# Designing a minibinder for an HPr family phosphocarrier protein

The target was a bacterial HPr family phosphocarrier protein.

Target sequence: MDKGTSISLPRSWRGEVKREEGKEERIEERRLTIKNKLGLHARAANMIVRVANRYEADITVEKDGIEANGKSIMGLLMLAAGKGSKIVVRARGQDAKEAVEELSELIEGKFGEE

Starting binder sequence: MNVLEFFSTLDDDEDMEAAATLLVTLYKKVLKNKPTSEKEILKLLEKATKETEKKYGNKKKVIKKFKKLLEKEVKKSGGNRKEFYDYLMQ

The predicted pose of the binder on its target:
Amino acid sequence: MDKGTSISLPRSWRGEVKREEGKEERIEERRLTIKNKLGLHARAANMIVRVANRYEADITVEKDGIEANGKSIMGLLMLAAGKGSKIVVRARGQDAKEAVEELSELIEGKFGEE
Amino acid sequence: MNVLEFFSTLDDDEDMEAAATLLVTLYKKVLKNKPTSEKEILKLLEKATKETEKKYGNKKKVIKKFKKLLEKEVKKSGGNRKEFYDYLMQ
């Protein structure tokens, strides 16, 4: 009998999904607004890069559909993100959550400036 | 020394702004003019440096220091525009 039930029976793998997702990388995203008066200027960009470089995750910052490497000063400066700019911080990697949280705190804290 | 290392040596906010202005100005000139030789890139660097010194007249020392670093990298890339772009985008 019946094992025609093999289709109706769960297959024999379960932890396998977790083992294959041992390659699972966290993908984190946060929508933020630039709040400091000078925006994403040289000091602010440098601070983002210093934070981002402490993490293994790939980090990007996007504004108006233009994506910059969060570990590149030139890339960040070219976004020209002034006060009020809507940006998206994304991270991919094992430490993506921690990276996004620290970057969010930095940006929401206005880079420690007015 | 790469771009990130140079910026890590700067403590003064206006030093950072002057360096960033030189970097962005040069990049935009390279994108616009699409230079095909080391000599052309060096000419654009001279122009970007002068423009930056005009904006930050009190920061000529940091600007010239960064200019020398950029000059070295232009020569190291042999005028290859893609290699120089990649260097600037570090």

All structures and effects on binding described here came from a structure prediction model, not from laboratory measurement.

## Helix 2 and the target's H41 and methionines

The first mutant carried E17N, in helix 2 of the binder, and was predicted to impair binding severely. In the starting design, E17 rested against target A42 and formed hydrogen bonds with target H41 and the A42 backbone. Asparagine is shorter and uncharged, and it only grazed these residues. Either the lost reach or the lost charge could have been responsible. The starting design remained the parent, the design on which the next swap was made.

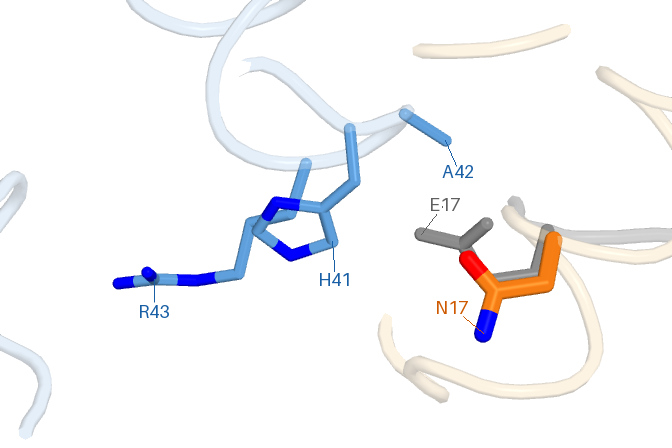
The E17N swap beside target H41, A42 and R43, with the old side chain in gray, the new one in orange and the target's residues in blue. The close-ups each come from a single predicted structure, whose polar contacts are dashed; the text counts only contacts that most of the models share.

E17D, at the same position, ranked about level with the parent and was not kept. Like asparagine, aspartate gave up the hydrogen bonds and scarcely reached target H41 and A42, but it retained the negative charge. The comparison suggested that, in this parent, an acidic group near target H41 and the positively charged R43 mattered more than the hydrogen bonds themselves.

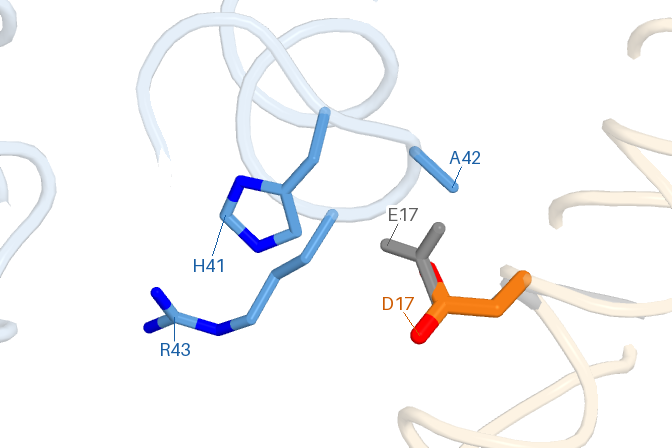
The E17D swap with target H41, A42 and R43.

Further along helix 2, Y27A was predicted to improve binding. The tyrosine had lain against target M74 and M78, whereas alanine touched only M74. In binder helix 5, however, Y85 now met target M74, and M89 gained a contact with target G75. Removing the bulky ring may have let helix 5 settle more closely on the target, a benefit arising away from the swapped residue. This mutant became the parent.

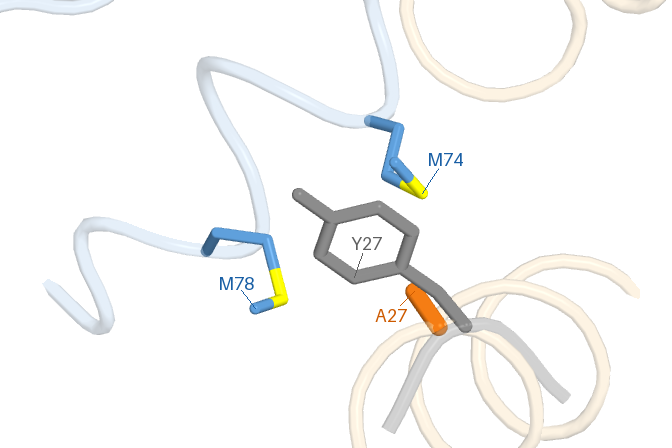
The Y27A swap with target M74 and M78.

## Helices 2 and 5 near target R43 and M74

The next mutant combined D13W in helix 2 with L88W in helix 5, and it ranked far lower than the parent. Binder D13 had only brushed target R43, while L88 had made a hydrophobic contact with target M74. With the tryptophans present, the binder could not be placed reliably on the target, so there were no new contacts to interpret. Excess bulk was a plausible cause, but neither swap could be blamed alone, and both were dropped.

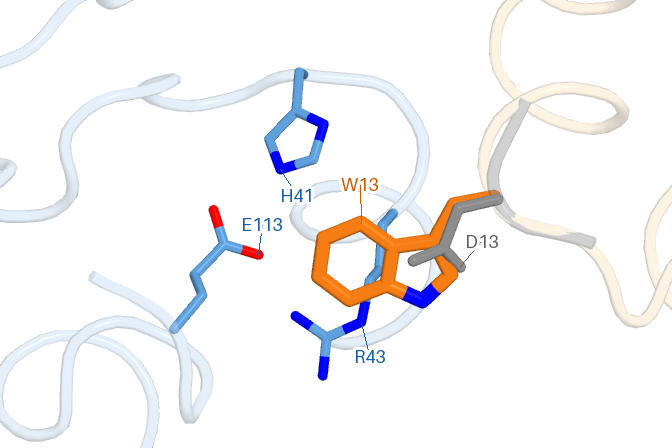
The D13W swap, with the mutant overlaid on the parent's pose, and target H41, R43 and E113.

For M89E, in helix 5, the predicted effect was positive. Glutamate preserved the hydrogen bond from the binder backbone to target S72 and the packing against target M74, while the contact with target G75 disappeared. These contacts did not explain the gain. A negative charge may have suited the neighborhood of target K71, although no salt bridge appeared. M89E joined Y27A in the parent.

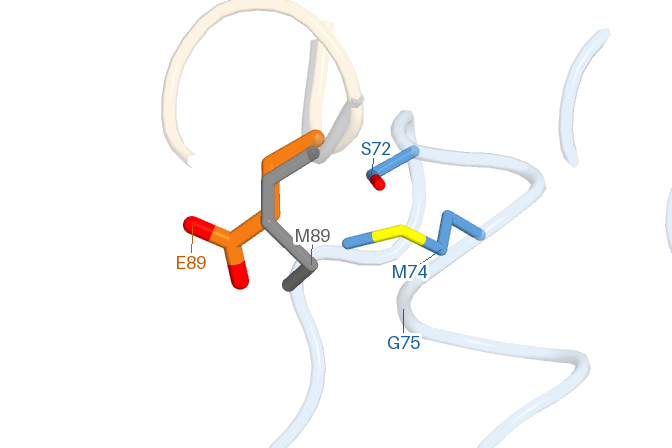
The M89E swap with target S72, M74 and G75.

## Helix 1 and the surface around target V49 and I73

L4N and S8F, made together in helix 1, were predicted to boost binding. Binder L4 had leaned on target V49, and asparagine kept that contact while adding hydrogen bonds to the backbone of target K71 and I73. Binder S8 had lacked a consistent partner, whereas phenylalanine lay against target N46, V49 and R50, with a backbone hydrogen bond to R50. In binder helix 2, A20 also gained a contact with target L77, and A27 with target M78.

Each swap made chemical sense: a small amide can satisfy exposed backbone groups, and an aromatic ring can cover a valine and the aliphatic stem of an arginine. Neither was tested alone, so the credit belonged to the pair, and both passed into the parent.

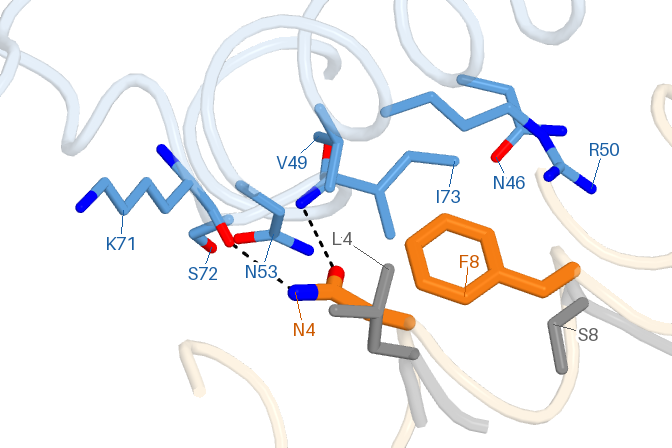
The L4N and S8F swaps with target N46, V49, R50, N53, K71, S72 and I73.

V3W, also in helix 1, had a strongly negative predicted effect. Valine had made only glancing contact with target I73. Tryptophan reached target M74, and binder F7 gained a backbone hydrogen bond to target N46, so the contacts alone did not account for the decline. Perhaps the large ring crowded a methionine already surrounded by binder helices 2 and 5. The parent kept V3.

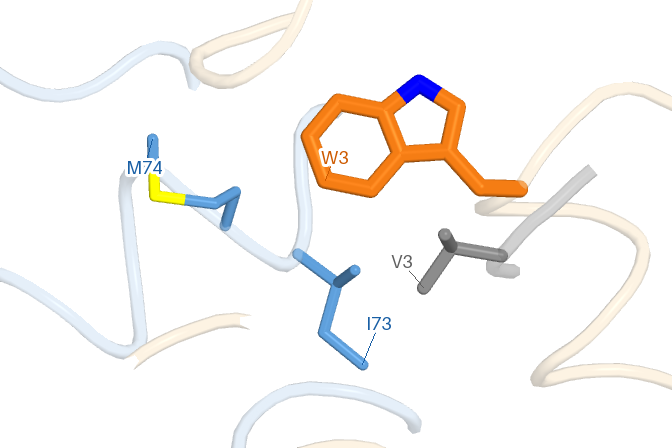
The V3W swap with target I73 and M74.

## Charged residues of helix 2

K28S left predicted binding essentially unchanged. The long lysine side chain in helix 2 had rested on target M78, which serine hardly reached, and binder A27 also lost its contact with M78. Binder V24 still covered that methionine, which may explain why the other contacts were dispensable. The swap was not carried forward.

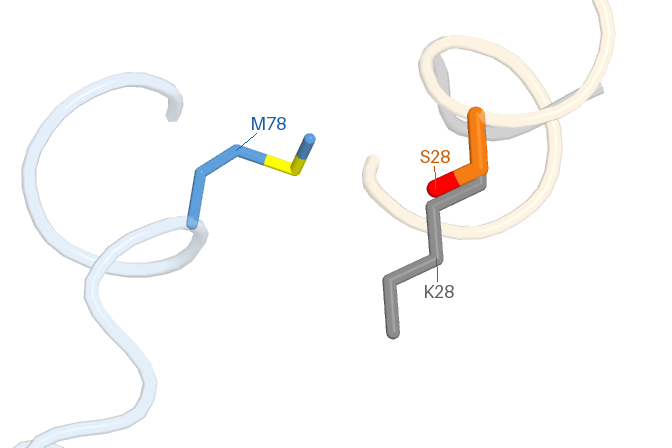
The K28S swap with target M78.

E17N was then made again, this time in the current parent, and it ranked about the same as that parent. As before, asparagine lost the hydrogen bonds to target H41 and the A42 backbone and only skimmed those residues. Binder A20 also lost touch with target L77. The swaps acquired since the first mutant had probably made the interface less dependent on E17, showing how the cost of a swap can vary with its background. The parent retained glutamate.

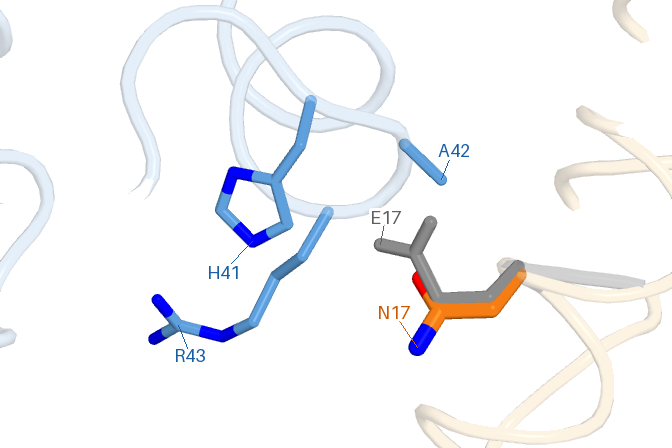
The E17N swap with target H41, A42 and R43.

## Helices 1 and 2 between target R43 and M78

F7Y, in helix 1, was predicted to diminish binding. Tyrosine sat against target I73 just as phenylalanine had, but binder N4 lost its contact with target V49. The added hydroxyl found no hydrogen bond partner on the target, and accommodating it may have disturbed the seating of helix 1. F7 stayed.

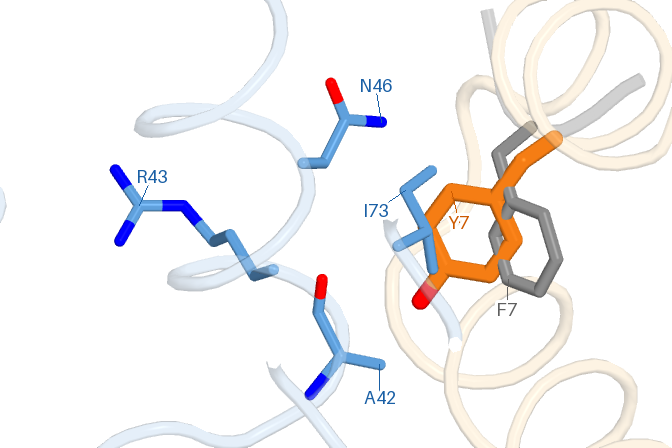
The F7Y swap with target A42, R43, N46 and I73.

The helix 2 mutant M16Y ranked lower than the parent. Methionine had lain along target R43, whereas tyrosine contacted target N46 and formed a hydrogen bond with it. Next door, binder E17 no longer packed against target A42. The new hydrogen bond apparently did not repay these losses, perhaps because a flexible chain followed this surface better than a rigid ring. The swap was discarded.

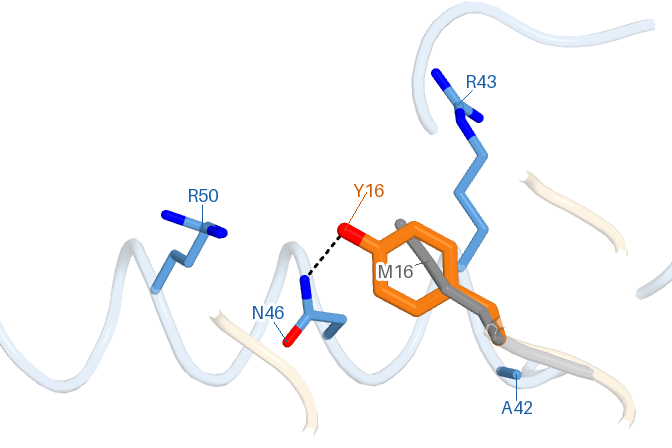
The M16Y swap with target A42, R43, N46 and R50.

Together, D13E and L23W in helix 2 were predicted to impair binding greatly. Where D13 had hardly reached target R43, the longer glutamate lay against it and formed a salt bridge. Binder L23 had contacted target M74, while tryptophan spread over M74, L77 and M78 and formed a hydrogen bond with the M74 backbone.

These local gains came with a shift of the whole binder. Its V3 and Y87 picked up target M74, but N4 parted from target V49, V24 from target L77 and A27 from target M74. A large ring wedged into the center could have displaced its neighbors, although this mutant did not separate the effects of the two swaps. Neither was kept.

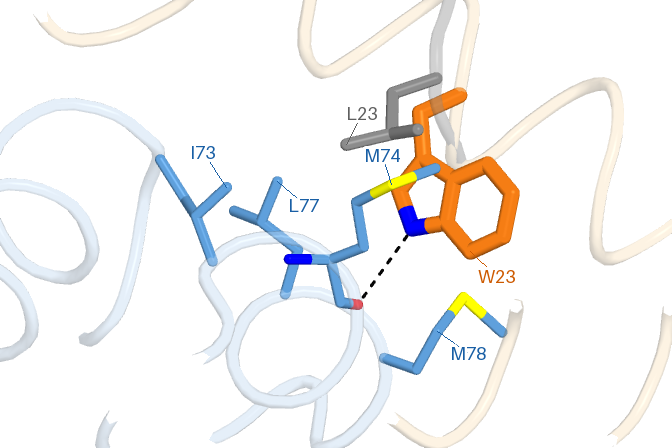
The L23W swap with target I73, M74, L77 and M78.

## The binder's C-terminal region and the face of helix 2

The predicted effect of Q90E, in the loop at the binder's C terminus, was neutral. Glutamine had only brushed target S72, and glutamate made similarly faint contact with target K71 and S72. The new charge formed no salt bridge and probably lay too far out to matter. The parent was unchanged.

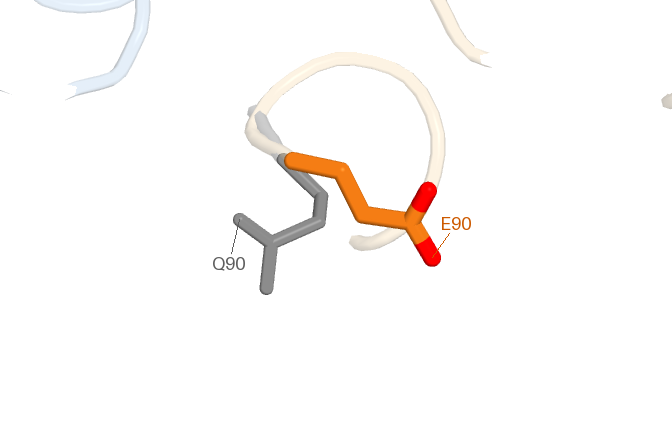
The Q90E swap, with no target residue near enough to be drawn.

A20L, in helix 2, was predicted to diminish binding sharply. Alanine had nestled against target A42 and L77, but with leucine no reliable arrangement of the complex emerged. The likeliest reading was that this space fitted a methyl group and had no room for a larger branched side chain, however hydrophobic. A20 was retained.

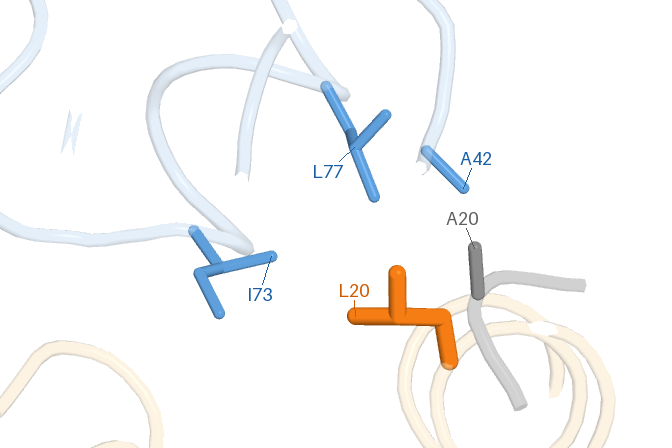
The A20L swap with target A42, I73 and L77.

D13R reversed a charge in helix 2 and made no appreciable difference to predicted binding. Aspartate had been at the limit of contact with target R43, whereas arginine lay against it, bringing like charges together. Added packing may have offset the repulsion, or this peripheral position may simply have contributed little. The swap was not adopted.

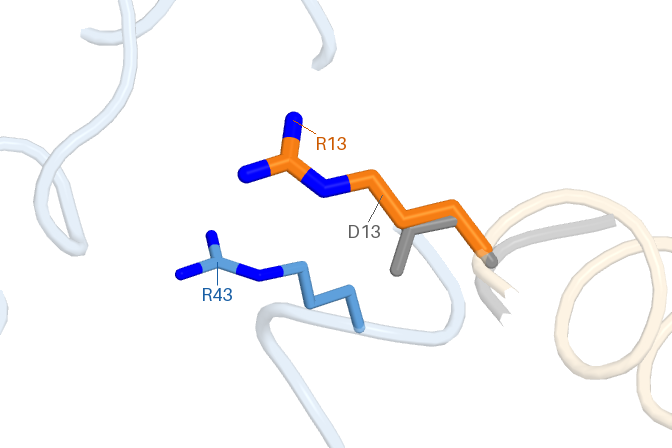
The D13R swap with target R43.

With L88H in helix 5, the mutant ranked lower than the parent. Leucine had rested on target M74, but the more polar histidine found no lasting partner. The binder shifted, and although its F7 gained a backbone hydrogen bond to target N46, its E89 lost both the backbone hydrogen bond to target S72 and the contact with target M74. Leucine thus seemed to help hold helix 5 in place, a reading compatible with the earlier mutant containing L88W. The parent kept L88.

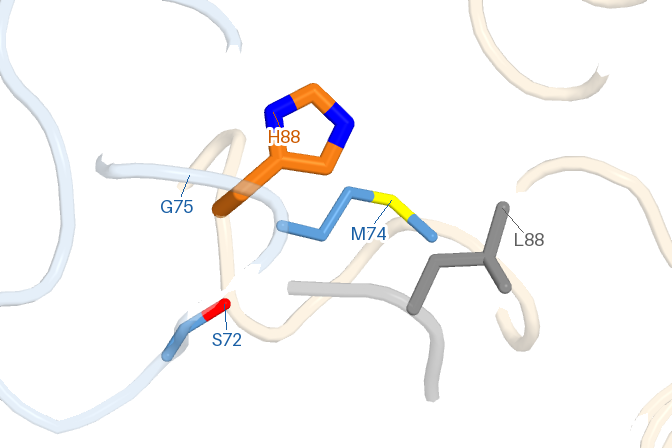
The L88H swap, with the parent overlaid on the mutant's pose, and target S72, M74 and G75.

## The interface as a whole

The best design carried L4N, S8F, Y27A and M89E. It ranked far higher than the starting design, and its interface was predicted with confidence.

Final binder sequence: MNVNEFFFTLDDDEDMEAAATLLVTLAKKVLKNKPTSEKEILKLLEKATKETEKKYGNKKKVIKKFKKLLEKEVKKSGGNRKEFYDYLEQ

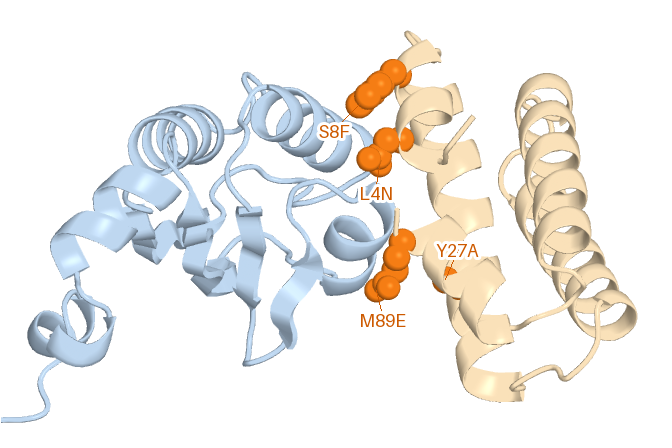
The final complex, with the target in pale blue, the binder in pale orange and the side chains that differ from the start as orange spheres.

The predictions favored a binder that covered the target's hydrophobic patch of I73, M74, L77 and M78 without crowding it. On binder helix 2, this meant alanine at positions 20 and 27, with the moderately sized L23 and V24 between them. Helix 5 enclosed target M74 with Y85, an aliphatic L88 and E89, whose backbone bonded to target S72. On helix 1, the favored combination was an amide at position 4 for the backbone of target K71 and I73, with phenylalanines at 7 for target I73 and at 8 for target N46, V49 and R50. Near target H41, A42 and R43, the binder was best served by a flexible M16 and an acidic residue at 17, although that charge mattered clearly only in the starting design. Binder positions 13, 28 and 90 tolerated the single swaps tried.

The predictions disfavored tryptophan at binder position 3, tyrosine at 7 or 16, leucine at 20 and histidine at 88, as well as both double mutants that introduced tryptophan. Added bulk was part of a gain only at position 8, where the original side chain had no steady partner, and new contacts were no assurance of better predicted binding, especially when established ones were displaced.